The starting design is a 72-residue helical minibinder set against the stage 0 sporulation protein A homolog from Clostridiaceae.

Target sequence: MNDTQKNILVVDDSASIRTFIRLILEDANYNVCEASNGEEGIEVYKKSGNIDLIITDIFMPRKSGLELVVELREEYKDINIIVFSDGGKNNFSNELGICEALGATYFIKKELINDELIKLVNKVFVK

Starting binder sequence: QSELEERLYRVGKKAMTAKSEEEALAALREFRKVRKEEGGVPVFLEFFRNIKNPEEQKVAAALLILYLAASQ

All structures and outcomes here come from computation and interface scoring, and none is measured in an experiment.

The binder's fourth helix lays Leu64, Ile65 and Leu68 across a hydrophobic target surface that includes Leu66, Val83, Tyr106 and Phe107. From helix 3, Phe44, Leu45 and Phe48 cover target Leu66 and Val70, while helix 2 gathers around target Leu102. Binder Arg35 and Arg49 form salt bridges with target Glu74 and Glu67, respectively.

## Variant 1: E6R

E6R is about level with the starting design by the score and is set aside. Neither glutamate nor arginine at this helix 1 position keeps contact with the target, which probably explains why reversing the charge matters so little.

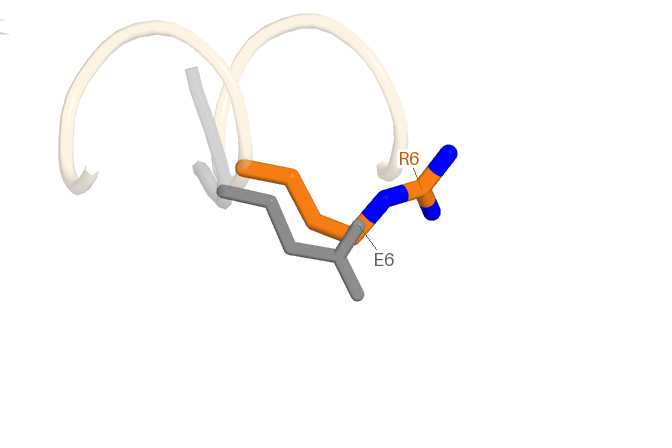
E6R, with the old side chain in gray and the new in orange; target residues, blue in close-ups, are too distant to appear here. Here and below, any dashes link polar atoms that lie close in one sampled model; the discussion ignores those that don't recur across predictions.

## Variant 2: A61V

A61V is superior by the score and becomes the current lead. On helix 4, alanine rests against target Glu95, whereas valine reaches target Phe59, Phe92 and Phe107. Its two extra methyl groups plausibly fill space among these aromatic rings. Elsewhere, binder Phe48 gains contact with target Val70, and binder Arg49 adds a salt bridge to target Glu71.

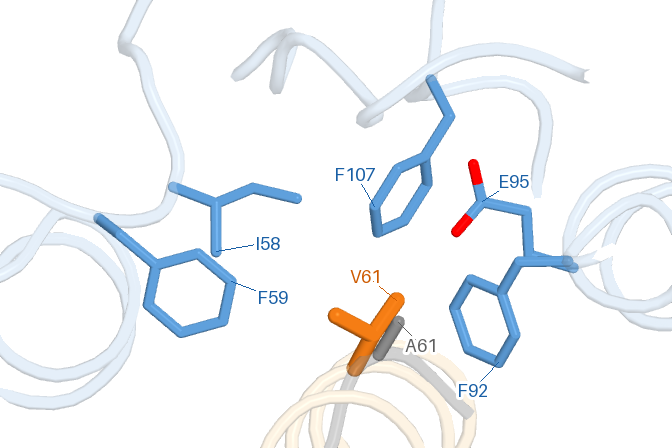
A61V beside target Ile58, Phe59, Phe92, Glu95 and Phe107.

## Variant 3: F48D

By the score, F48D is far inferior to the current lead. Phe48 on helix 3 covers target Leu66 and Val70, and with aspartate there the binder cannot be placed reliably. The likely cause is the loss of a large nonpolar ring, compounded by the cost of holding a charge against hydrophobic side chains.

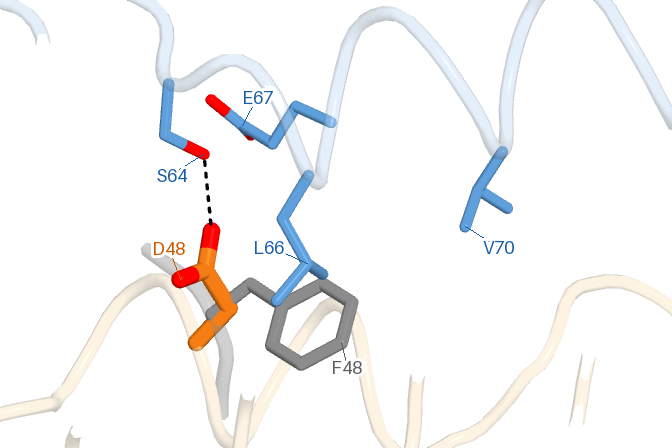
F48D with target Ser64, Leu66, Glu67 and Val70.

## Variant 4: L28V

L28V gives a design far inferior by the score. Leu28 on helix 2 lies against target Leu102, but the valine variant yields no trustworthy binding arrangement. Valine is shorter, branches close to the backbone and suits helices less well, so both reach and helix stability may suffer.

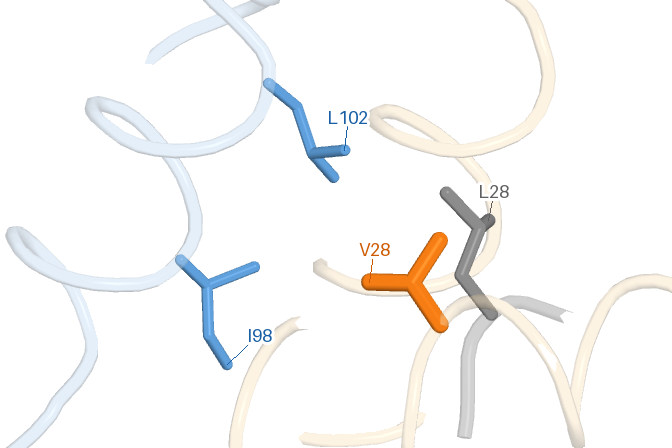
L28V near target Ile98 and Leu102.

## Variant 5: R49Y

With R49Y, the design is inferior by the score. Arg49 on helix 3 pairs with target Glu67 and Glu71, although it also sits near the like charge of target Lys63. Tyrosine leans on that lysine and hydrogen-bonds to Glu67, but both salt bridges disappear, along with some helix 3 packing against target Val70 and Glu71. Pairing with the acids appears to be worth the nearby repulsion.

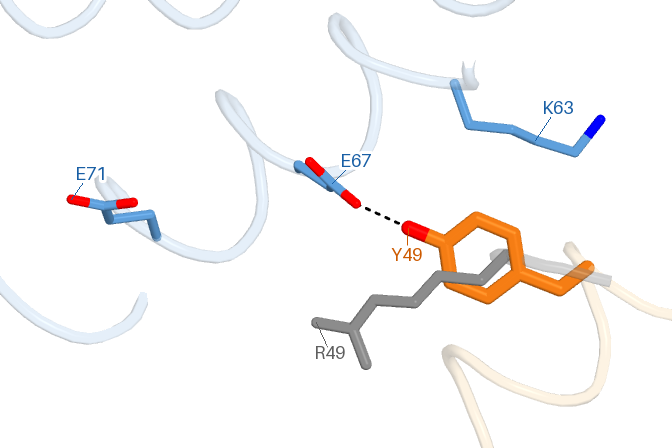
R49Y among target Lys63, Glu67 and Glu71.

## Variant 6: T17L

T17L leaves the score essentially unchanged and is not kept. Threonine on helix 1 has no lasting contact with the target, and leucine only grazes target Asn94. Such a glancing approach to a polar residue probably buries little hydrophobic surface.

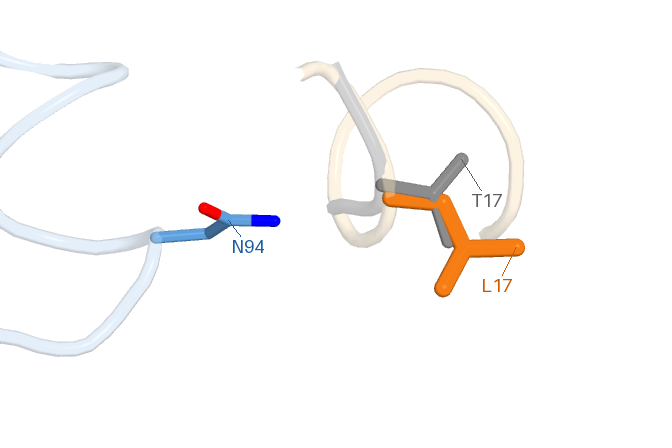
T17L next to target Asn94.

## Variant 7: I65L

I65L is inferior to the current lead by the score. Isoleucine on helix 4 meets target Cys99 and Phe107, while leucine keeps Cys99 but trades the ring for target Glu95. The salt bridge from binder Arg49 to target Glu71 also goes, as does some helix 3 packing. Since the two side chains are isomers, the position of the branch seems to govern the fit.

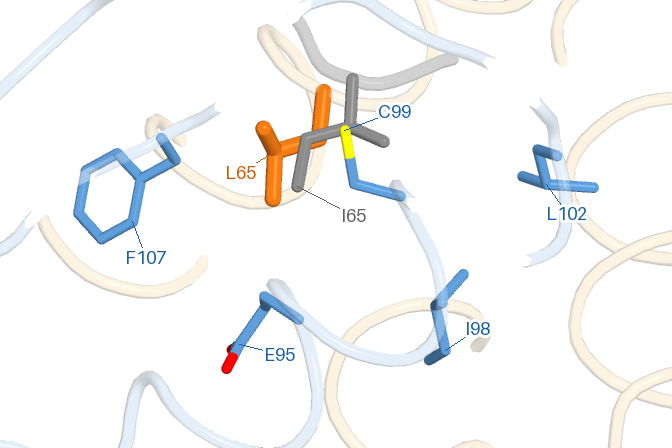
I65L with target Glu95, Ile98, Cys99, Leu102 and Phe107.

## Variant 8: K58P

The K58P variant proves inferior by the score. In the current lead, Lys58 on helix 4 holds no persistent target contact, and proline merely brushes target Asn91. Meanwhile, binder Leu45 and Phe48 lose their respective contacts with target Glu71 and Val70. Proline restricts the backbone and lacks an amide hydrogen, so it may distort the helix and shift how the binder sits.

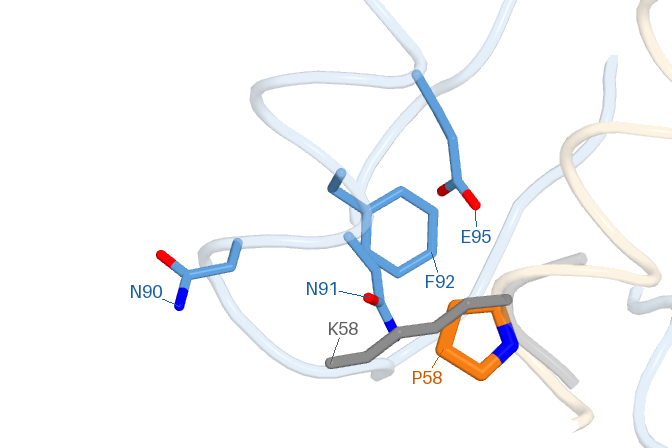
K58P near target Asn90, Asn91, Phe92 and Glu95.

## Variant 9: V61L

V61L is inferior by the score, so valine stays. Leucine retains target Phe59, Phe92 and Phe107 and adds Glu95. Farther away, new contacts form with target Leu66 and Arg73, but helix 3 gives up packing at target Val70, Glu71 and Glu74. One reading is that the longer side chain fits the aromatic cluster only by nudging the rest of the binder aside.

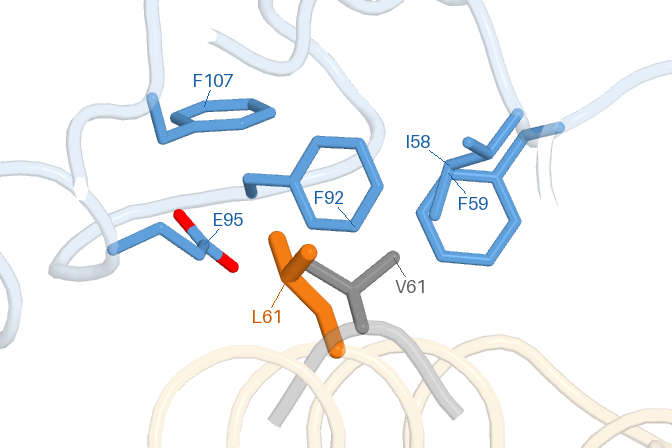
V61L beside target Ile58, Phe59, Phe92, Glu95 and Phe107.

## Variant 10: M16A

M16A is superior by the score and joins A61V in the current lead. Methionine on helix 1 only skims target Ile98, and alanine is just as marginal against target Asn94. Binder Leu68 gains target Val69, and binder Pro42 takes over from Val41 against target Glu74. A small, helix-favoring residue may let the interface settle, though the local contacts do not explain the gain.

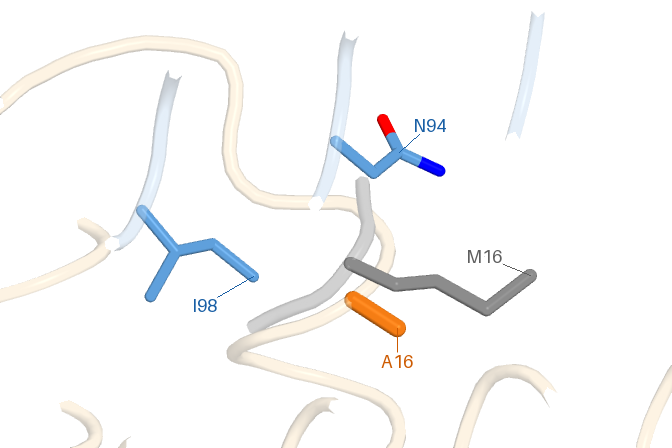
M16A with target Asn94 and Ile98.

## Variant 11: I51Y

I51Y turns out far inferior by the score. Ile51, in the loop between helices 3 and 4, lightly touches target Phe59 and Leu66. Tyrosine holds neither, and binder Leu45 and Arg49 both lose target Glu71. The bulkier, more polar ring may fit poorly in this loop and unsettle the adjoining helix.

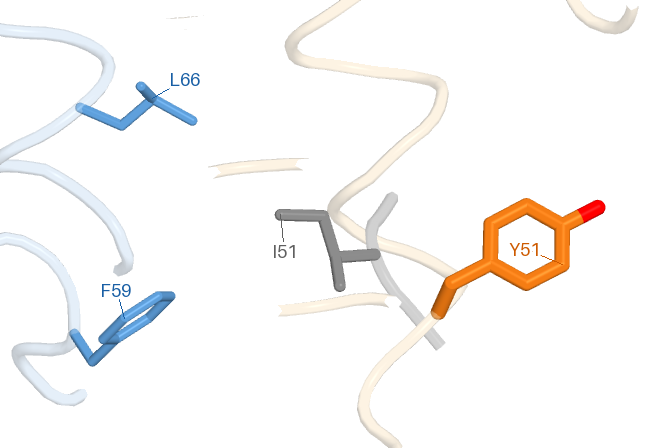
I51Y near target Phe59 and Leu66.

## Variant 12: L28A

By the score, L28A is inferior to the current lead. Alanine on helix 2 scarcely reaches target Leu102, against which leucine fits well, so lost hydrophobic contact is a likely cause. Alanine is smaller than valine, yet valine brings the larger setback against the earlier lead. Size alone cannot explain that, and alanine's greater comfort in a helix may soften the loss.

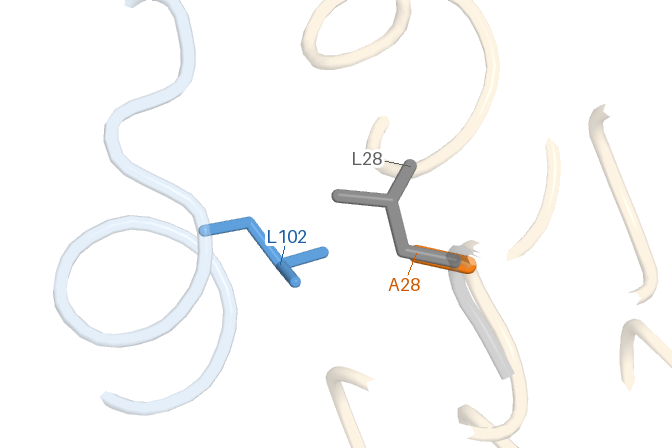
L28A facing target Leu102.

## Variant 13: A60W

A60W is inferior by the score, and by a wide margin. Ala60 on helix 4 sits just within reach of target Leu66, and with tryptophan no dependable model of the complex emerges. There is probably no room for the large indole ring, since a light contact need not signal an empty pocket.

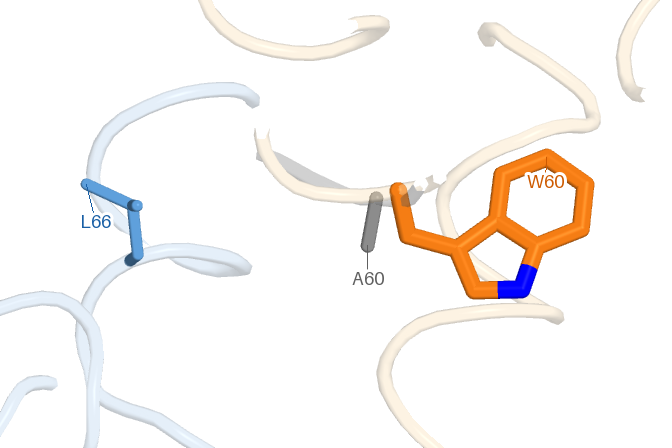
A60W next to target Leu66.

## Variant 14: F44W

F44W makes the design far inferior by the score. Phenylalanine on helix 3 contacts target Val70, and tryptophan reaches target Leu66 as well. However, binder Leu45 loses its packing on target Glu71, and binder Arg49 loses its salt bridge to the same residue. The added bulk seems to displace helix 3 at a cost greater than the new contact repays.

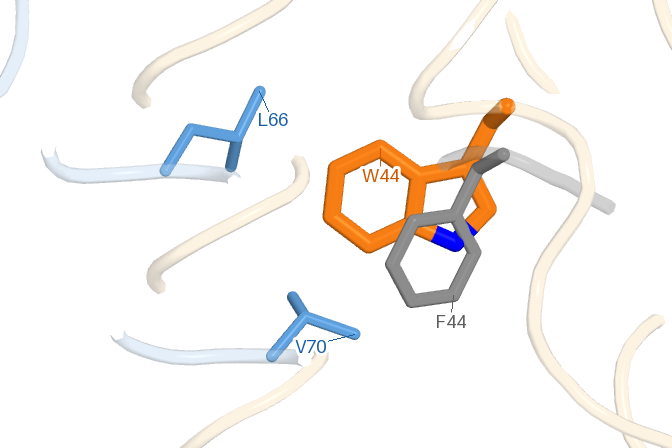
F44W with target Leu66 and Val70.

## Variant 15: F44L

F44L is superior by the score and is carried into the current lead alongside M16A and A61V. Leucine makes only faint contact with target Val70, less than phenylalanine does. Binder Val41 replaces Pro42 against target Glu74, while binder Leu45 and Leu68 lose target Glu67 and Val69, respectively. These contacts do not account for the improvement, but together with the tryptophan result it suggests that less bulk here lets helix 3 sit more comfortably.

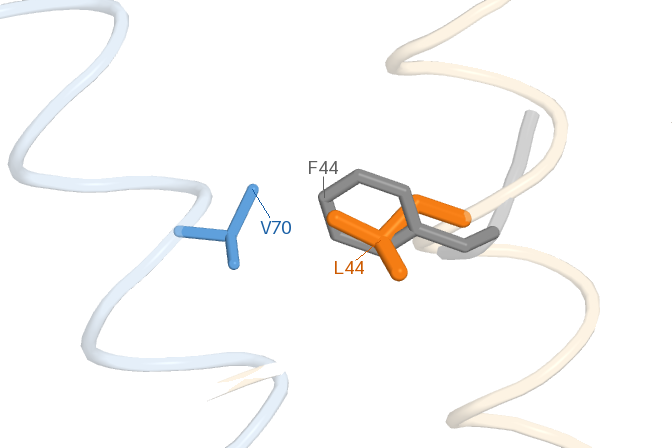
F44L beside target Val70.

## Variant 16: E21K

E21K is on a par with the current lead by the score, and glutamate stays. Either side chain on helix 2 rests against target Ala101. That residue is uncharged, so the contact probably relies on the nonpolar stem that glutamate and lysine share.

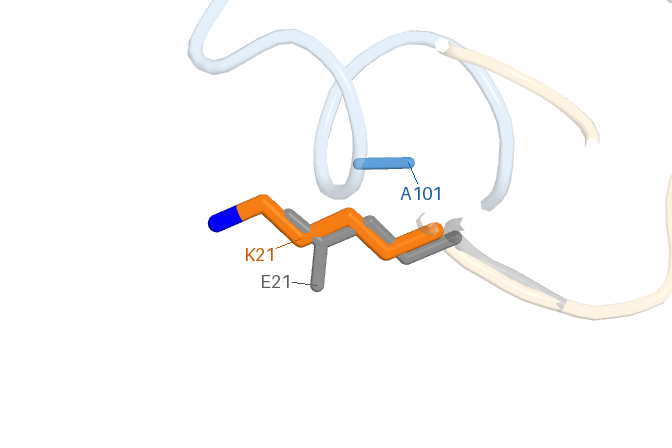
E21K next to target Ala101.

## Variant 17: Y67V

Y67V is inferior by the score and is dropped. Tyr67 on helix 4 lies against target Val70 and Arg73 and hydrogen-bonds to target Glu74, whereas valine keeps only Val70. Binder Leu68 gains target Ile81, apparently too little to replace a residue that spans both nonpolar and charged surface.

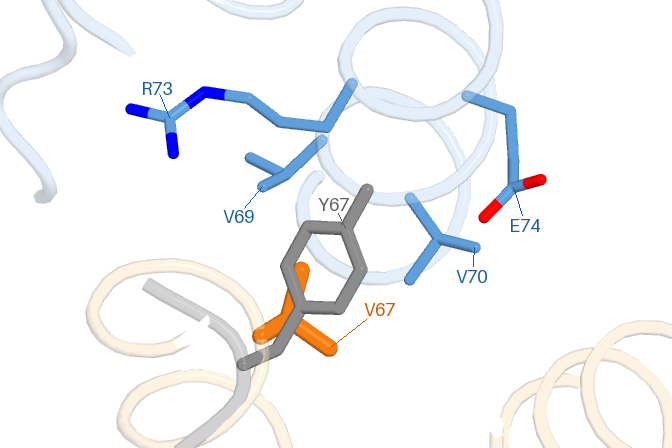
Y67V among target Val69, Val70, Arg73 and Glu74.

## The resulting design

The best design overall combines M16A, F44L and A61V. It is far superior to the starting design by the score, and its interface is predicted with confidence.

Final binder sequence: QSELEERLYRVGKKAATAKSEEEALAALREFRKVRKEEGGVPVLLEFFRNIKNPEEQKVAVALLILYLAASQ

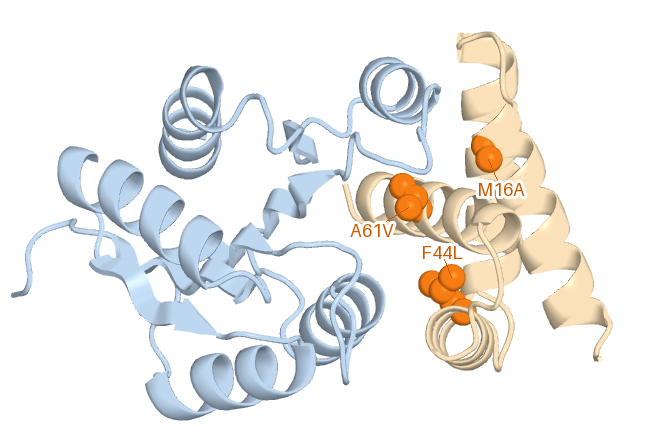
The whole final complex, with the target in pale blue, the binder in pale orange and the side chains changed by M16A, F44L and A61V as orange spheres.

## What this target wants

The predictions favor a closely fitted hydrophobic core on binder helix 4. Val61 suits the cluster of target Phe59, Phe92 and Phe107 better than alanine or leucine does, and Ile65 is preferred to leucine against target Cys99 and Phe107. Binder Leu64 also sits in this core, though it is untested. On the neighboring helices, the models favor keeping the nonpolar ring of Phe48 over target Leu66 and Val70, and the full length of Leu28 against target Leu102.

Along the target's acidic stretch, the predictions favor polar partners with long reach: binder Arg49 for Glu67 and Glu71, and binder Tyr67 for Glu74. Smaller side chains are favored at two binder positions, alanine at 16 and leucine at 44, while the changes tried at 6, 17 and 21 make little difference.

For predicted binding, the binder should avoid bulky rings at 51 and 60, tryptophan at 44, aspartate at 48, proline at 58 and shorter side chains at 28 and 67. An extra local contact is no guarantee of improvement, and several inferior variants share a loss of contact between helix 3 and target Glu71.